Mutating a nanobody against a Methanoregula plasmid stabilization system protein

The target is the plasmid stabilization system protein from Methanoregula: MKSALYFADEQTRQAFSLLASGRAEEQEIHRQLNLVFDTIAADPFCGIQVPKRLIPKVYLTKYGIDNLWKYNFHKSWRLVYSIAGNGTQLVTIIIEWLPHKEYERRFGY

The starting nanobody, numbered sequentially along its chain, is: QVQLVESGGGLVQPGGSLRLSCAASGSISGASYVGWYRQAPGEQRESVASMFRDGSTKYADSVKGRFTISRDNAKNTVALQMNSLKPEDTAVYYCHANDLEGWLLNLYWGQGTQVTVSS

Folding the sequences together gives this model.
Amino acid sequence: MKSALYFADEQTRQAFSLLASGRAEEQEIHRQLNLVFDTIAADPFCGIQVPKRLIPKVYLTKYGIDNLWKYNFHKSWRLVYSIAGNGTQLVTIIIEWLPHKEYERRFGY
Amino acid sequence: QVQLVESGGGLVQPGGSLRLSCAASGSISGASYVGWYRQAPGEQRESVASMFRDGSTKYADSVKGRFTISRDNAKNTVALQMNSLKPEDTAVYYCHANDLEGWLLNLYWGQGTQVTVSS
């Protein structure tokens, strides 16, 4: 199932744009995210759904979403996103991408 | 909508050179990223060369020093000069760009051009 890709807010959009003009590490993440986004757009259900009780409340309140998904990429990074409908197609809401340490901190592991 | 069309692929002997070109049907001058990817049979698509909006470039380790990405904004094209080609460079090569329309992320891929390095 194909989906349209949207960034969740201006902060997320700017963070992606800055990767493209950043240092070598940031540009590598940008290159990897282009591949990840293509995969997620083609089938947003290919990730792992986070059980609702384990979703950090900040995602629910800040972004107004009722589901959260993750996708592992590039060594130990995770893409965090949500899936919604807009009446005619699925929408993938891109929230953030985190290295392993930040993901564990955010999700309380 | 932007369409990307690759050209310049073909059969070449090891040590030879090819120049790939990617023509865009719409403007990509403001794209945050343009790049070349490749895919050999049975393998995942991998990044080969990237050019970012500030003009900086990045290359896969396997092609550094042999491949050069360039952009011609007047012709609305992106090129990949491939020198000292090896059999392991054999793959379909894809042009890619991304573009932001507000918070909407558009991804564009060409249909690919075959490069075969064989004696």

All structures and binding outcomes here are computed predictions, and none is measured in an assay.

Q: In round 1, what do the binder mutations S to Y at position 32, N to K at 98 and W to I at 103 do to the complex's predicted strength?

A: They strengthen it greatly, making this the incumbent. In CDR1, S32 only grazes the target, whereas Y32 rests against its helical F16, H30 and N34 and hydrogen-bonds to N34. In CDR3, K98 trades hydrogen bonds to target H30 and N34 for a salt bridge with D38. I103 loses tryptophan's hydrogen bond to target E10 but keeps the backbone bond to F7. The pose also shifts, bringing binder Y37 and H96 onto target D38, so no single mutation can take the credit.

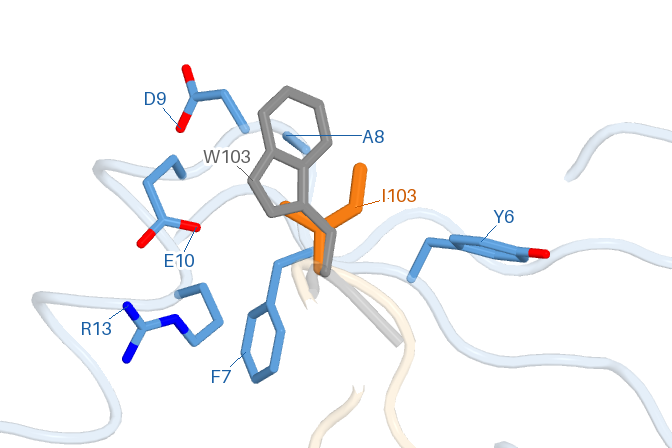
W to I at position 103 near target Y6, F7, D9 and E10, with the old side chain gray, the new one orange and target residues blue. Each close-up shows one of several predicted models, with close polar atoms joined by dashes; the description keeps to bonds found in a majority of the models.

Q: How is a variant with Y to F at position 33, G to Q at 102 and I to K at 103 predicted to bind, compared with the incumbent?

A: Much more weakly. F33 in CDR1 leans more on target N34, and Q102 in CDR3, like the glycine, only brushes target R13. K103 keeps the backbone bond but loses target Y6. A charged chain may suit this aromatic strand less well than isoleucine does.

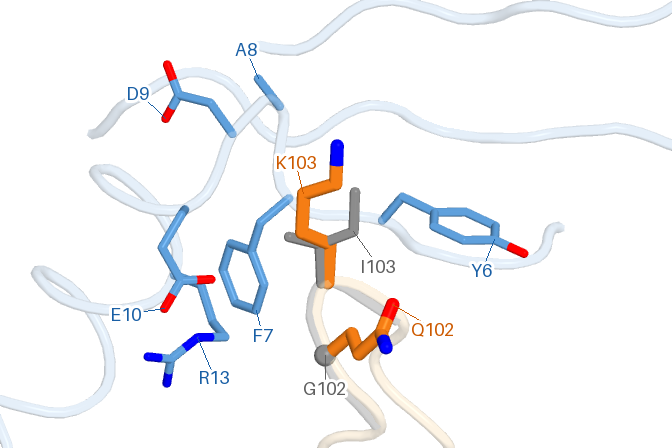
I to K at position 103 and G to Q at 102, near target Y6, F7 and R13.

Q: In brief, what is the predicted effect on binding of Y to V at position 32, F to N at 52 and L to D at 104?

A: Strongly negative. In the incumbent, Y32 and CDR2's F52 cover the target helix around H30 and N34, while CDR3's L104 lies against target Y6. The variant cannot be placed reliably, so its contacts are unknown. Losing two rings and a hydrophobic chain plausibly removes too much packing.

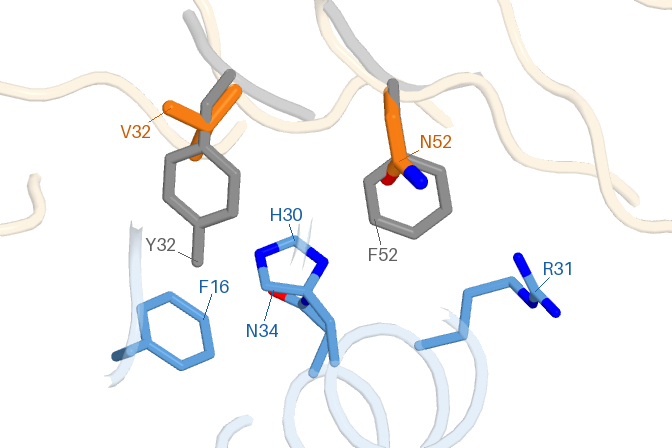
F to N at position 52 and Y to V at 32, overlaid on the earlier pose near target F16, H30, R31 and N34.

Q: Should the combination of L to F at position 100, L to V at 104 and L to V at 105 be avoided?

A: Yes, predicted binding drops sharply. These CDR3 leucines normally meet the target's F7 and R13, its Y6, and its L5 and F37, respectively. The variant docks differently, with F100 on target Y6 and V91 and V104 on D9 and R13. The backbone bond from position 105 moves from target L5 to F7, suggesting that the loop has slipped along the strand.

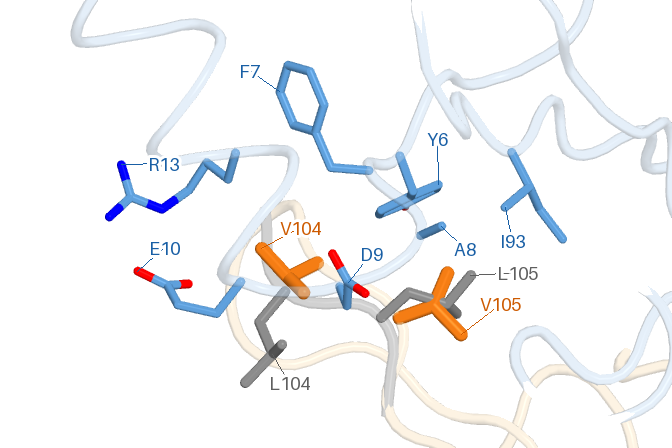
L to V at positions 105 and 104, with the old binder overlaid on the new pose near target F7, D9, R13 and I93.

Q: Is complex formation predicted to be favoured or disfavoured by Y to S at position 32 and L to E at 105?

A: Heavily disfavoured, and no dependable pose emerges. Serine cannot cover target F16, H30 and N34 as the ring does. Glutamate would bring a charge to where leucine meets the target's hydrophobic L5 and F37. Either could be costly.

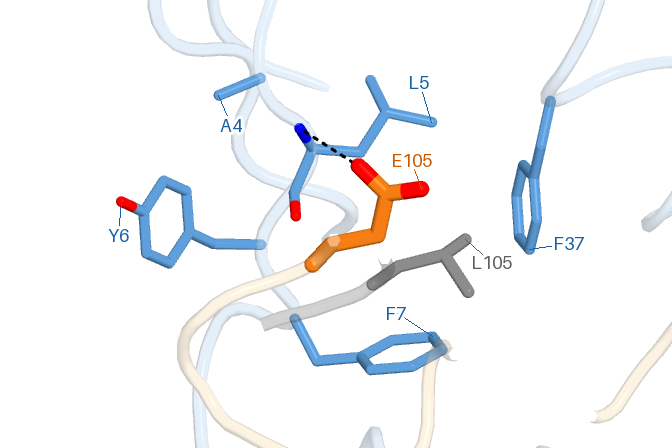
L to E at position 105, near target L5, F7 and F37.

Q: What do Y to W at position 32, L to I at 100 and L to T at 105 do to predicted affinity?

A: They reduce it greatly, leaving the pose uncertain. Tryptophan lacks the hydroxyl that Y32 can offer target N34, isoleucine changes the shape facing target F7 and R13, and threonine offers less hydrophobic surface to target L5 and F37. Their shares of the loss cannot be separated.

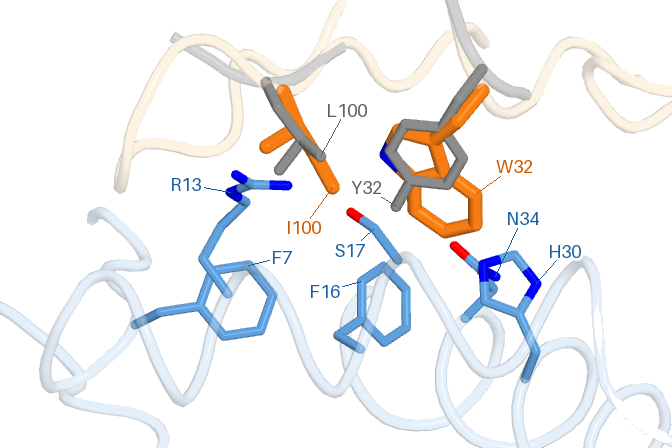
Y to W at position 32 and L to I at 100, overlaid on the earlier pose near target R13, F16, H30 and N34.

Q: What do Y to M at position 33, K to R at 98 and L to K at 104 do to the modelled strength of the complex?

A: They weaken it greatly. R98 keeps the salt bridge to target D38 and adds hydrogen bonds to N34, while M33 and K104 touch the same residues as their predecessors. However, binder H96 loses target D38, and binder I103 loses target Y6. The bulkier arginine may displace the histidine, and extra hydrogen bonds evidently do not guarantee a gain.

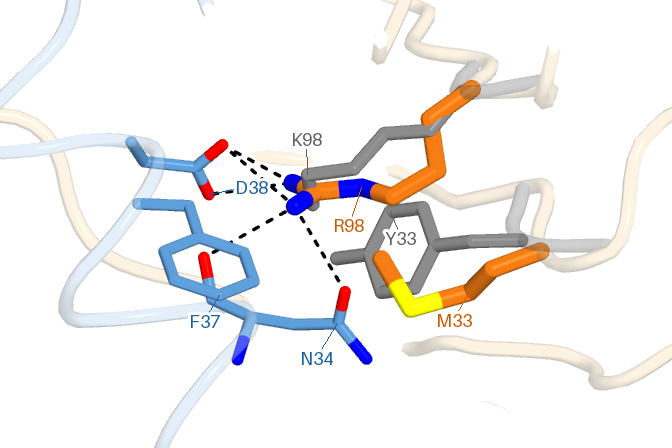
K to R at position 98 and Y to M at 33, near target N34, F37 and D38.

Q: How is a variant with G to T at position 102, I to L at 103 and L to Y at 104 expected to bind, relative to the incumbent?

A: Far more weakly. T102 still only skims target R13, and Y104 stays on target Y6. L103 keeps its backbone bond, but its packing moves off target Y6 and F7 towards R13. That may matter, as may losing glycine's freedom to bend the loop.

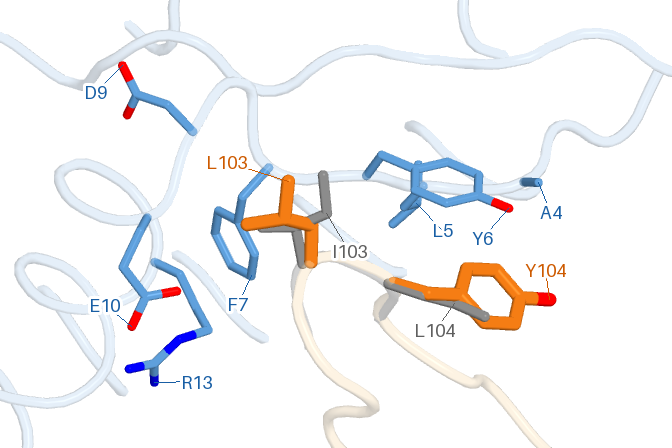
I to L at position 103 and L to Y at 104, near target Y6, F7, D9 and R13.

Q: What is the predicted effect on binding of K to D at position 58?

A: Positive. This variant becomes the incumbent. K58 in CDR2 forms a salt bridge with target E28 but also sits close to the positive R31. D58 gives up the bridge and rests against R31, so relieving the repulsion appears to be worth more. Elsewhere, binder K98 gains hydrogen bonds to target N34, and binder L105 reaches target F7.

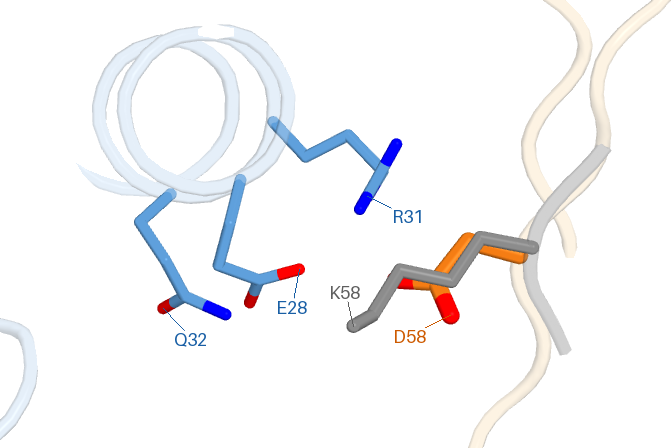
K to D at position 58, near target E28 and R31.

Q: Should L to I at position 107 be avoided?

A: Yes, predicted binding drops. L107 in CDR3 spans the target's strand residue L5 and helix residues D38 and A41. I107 keeps L5 but loses the helix, and binder K98 loses its bond to target N34's backbone. New hydrogen bonds to target K2 and S3 do not compensate. Leucine, which branches further from the backbone, probably fits this gap better.

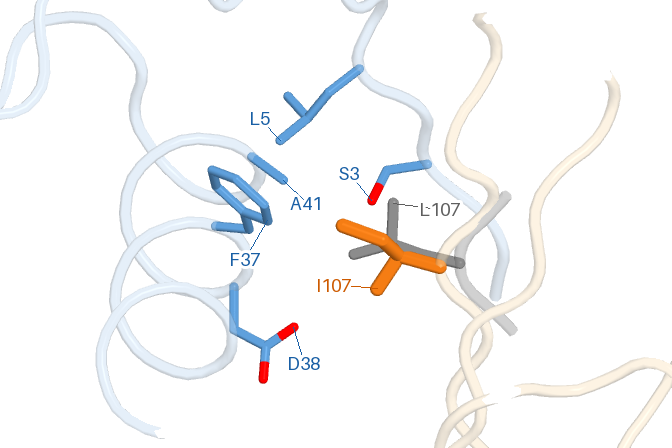
L to I at position 107, near target S3, L5, D38 and A41.

Q: Do the predictions show complex formation favoured or disfavoured by Y to W at position 32, I to V at 103 and L to V at 105?

A: Disfavoured. W32 covers target F16, H30 and N34 but makes no hydrogen bond to N34. Both valines keep their backbone bonds, yet V103 loses target Y6 and V105 loses target F37. They seem too short to fill the space.

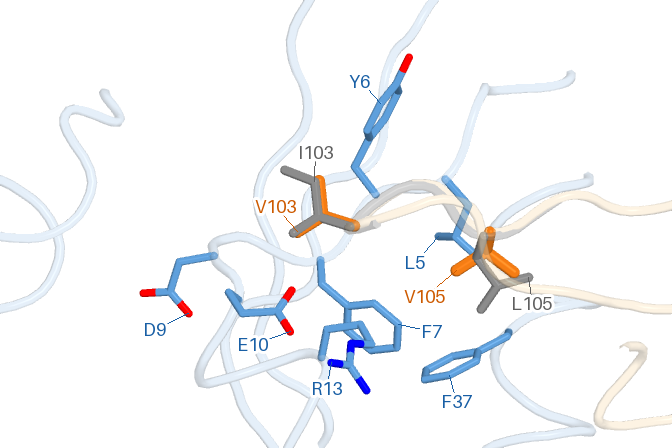
I to V at position 103 and L to V at 105, near target L5, Y6, F7 and F37.

Q: What do G to S at position 102 and L to Y at 104 do to expected affinity?

A: They reduce it greatly, and the binder has no reliable placement. G102 hardly meets the target and L104 touches only its Y6, so the contacts explain little. As in round 8, the loop may need glycine's flexibility, or tyrosine may be a poor fit.

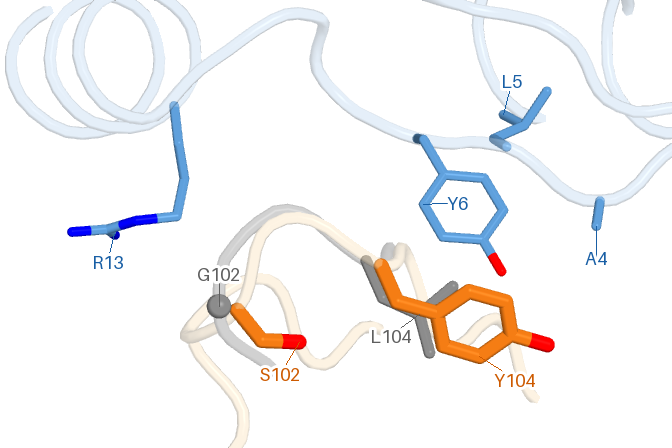
L to Y at position 104 and G to S at 102, near target Y6 and R13.

Q: What do D to I at position 54 and L to I at 105 do to the complex's predicted strength?

A: They strengthen it, and both pass into the new incumbent. D54 in CDR2 has no stable partner, whereas I54 makes a hydrophobic contact with target A20. I105 preserves leucine's backbone bond and its packing against target L5, F7 and F37. Binder L100 loses target F7, and binder L107 loses target D38. The A20 contact is a plausible source of the gain, though neither mutation is tested alone.

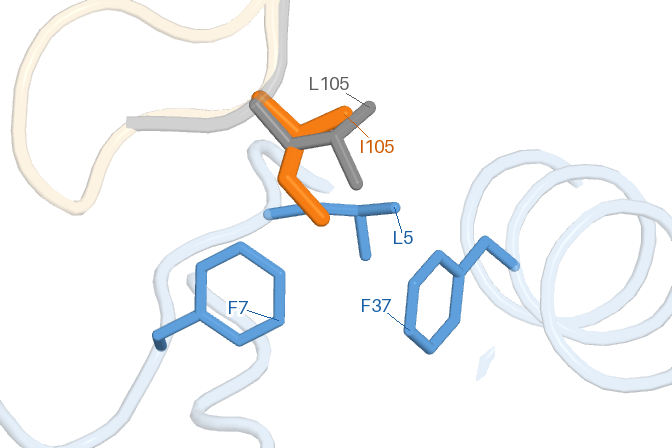
L to I at position 105, near target L5, F7 and F37.

Q: How is a variant with Y to H at position 32 and Y to T at 33 predicted to bind, compared with the incumbent?

A: Much more weakly. H32 stays on target F16 and hydrogen-bonds to H30, but leaves N34, which now bonds to binder T33. Contacts also rearrange along CDR3, where K98 packs less against target D38 and L107 leaves target L5. Smaller polar side chains apparently cannot replace the two tyrosines.

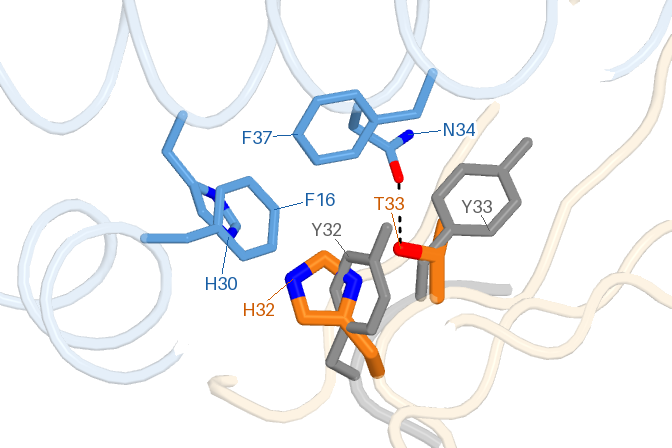
Y to H at position 32 and Y to T at 33, near target F16, H30 and N34.

Q: What is the predicted effect on binding of I to V at position 54 and L to V at 100?

A: Neutral. The two designs are about level, and the incumbent stays. V54 still reaches target A20, while V100 keeps target R13 and adds F7. Both sites seem to tolerate a smaller hydrophobic side chain.

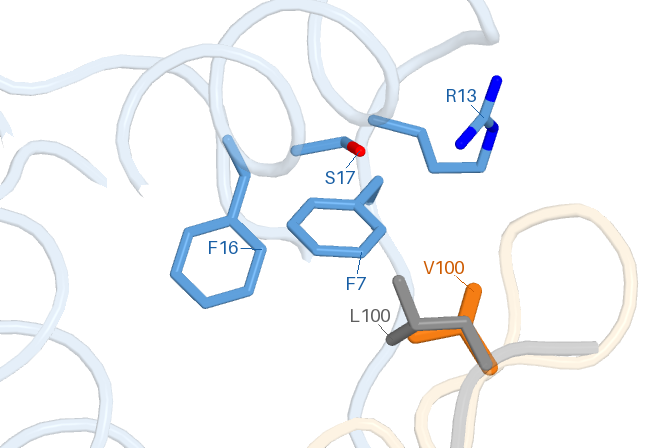
L to V at position 100, near target F7 and R13.

Q: Should K to R at position 98 together with I to R at 103 be avoided?

A: Yes, predicted binding falls steeply, and the model finds no trustworthy pose. Arginine may disturb lysine's fit between target N34 and D38. At 103, it would put a long charged chain where isoleucine lies on target Y6 and F7.

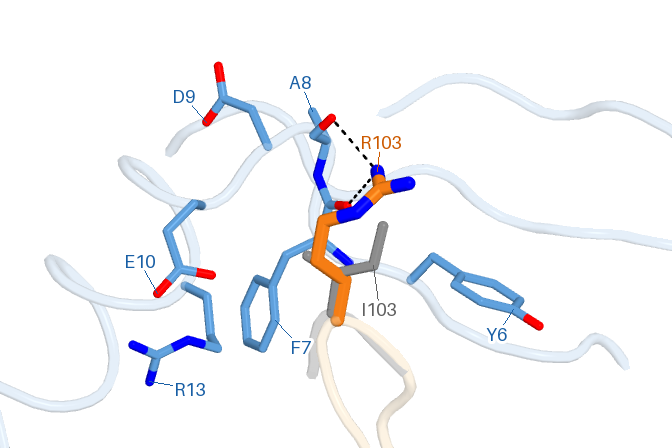
I to R at position 103, near target Y6, F7, D9 and R13.

The best design overall comes from round 13 and carries Y32, I54, D58, K98, I103 and I105. It is predicted to bind far better than the starting nanobody, with a confidently modelled interface.

Its sequence is: QVQLVESGGGLVQPGGSLRLSCAASGSISGAYYVGWYRQAPGEQRESVASMFRIGSTDYADSVKGRFTISRDNAKNTVALQMNSLKPEDTAVYYCHAKDLEGILINLYWGQGTQVTVSS

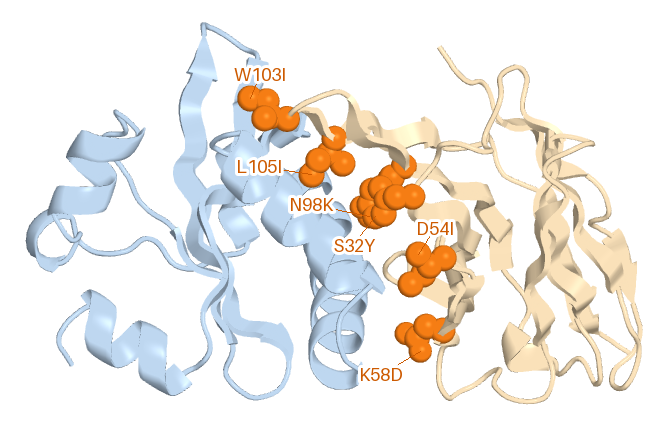
The final complex, with the target pale blue, the binder pale orange and side chains that differ from the start as orange spheres.

Against this target, the predictions favour a CDR3 that pairs its backbone with the strand at L5 and F7 and covers it with aliphatic side chains: isoleucine at binder position 103, leucine at 104 and 107, and leucine or isoleucine at 105. On the target's helices, they favour binder Y32 and F52 around H30 and N34, K98 with Y37 and H96 at target D38, aspartate at 58 beside target R31, and isoleucine or valine at 54 against target A20.

They disfavour lysine at binder position 58 and isoleucine at 107. Evidence from combined mutations, which is less certain, also argues against replacing the binder's Y32, Y33 or G102, using arginine at 98, or putting charged or shorter side chains at 103 to 105.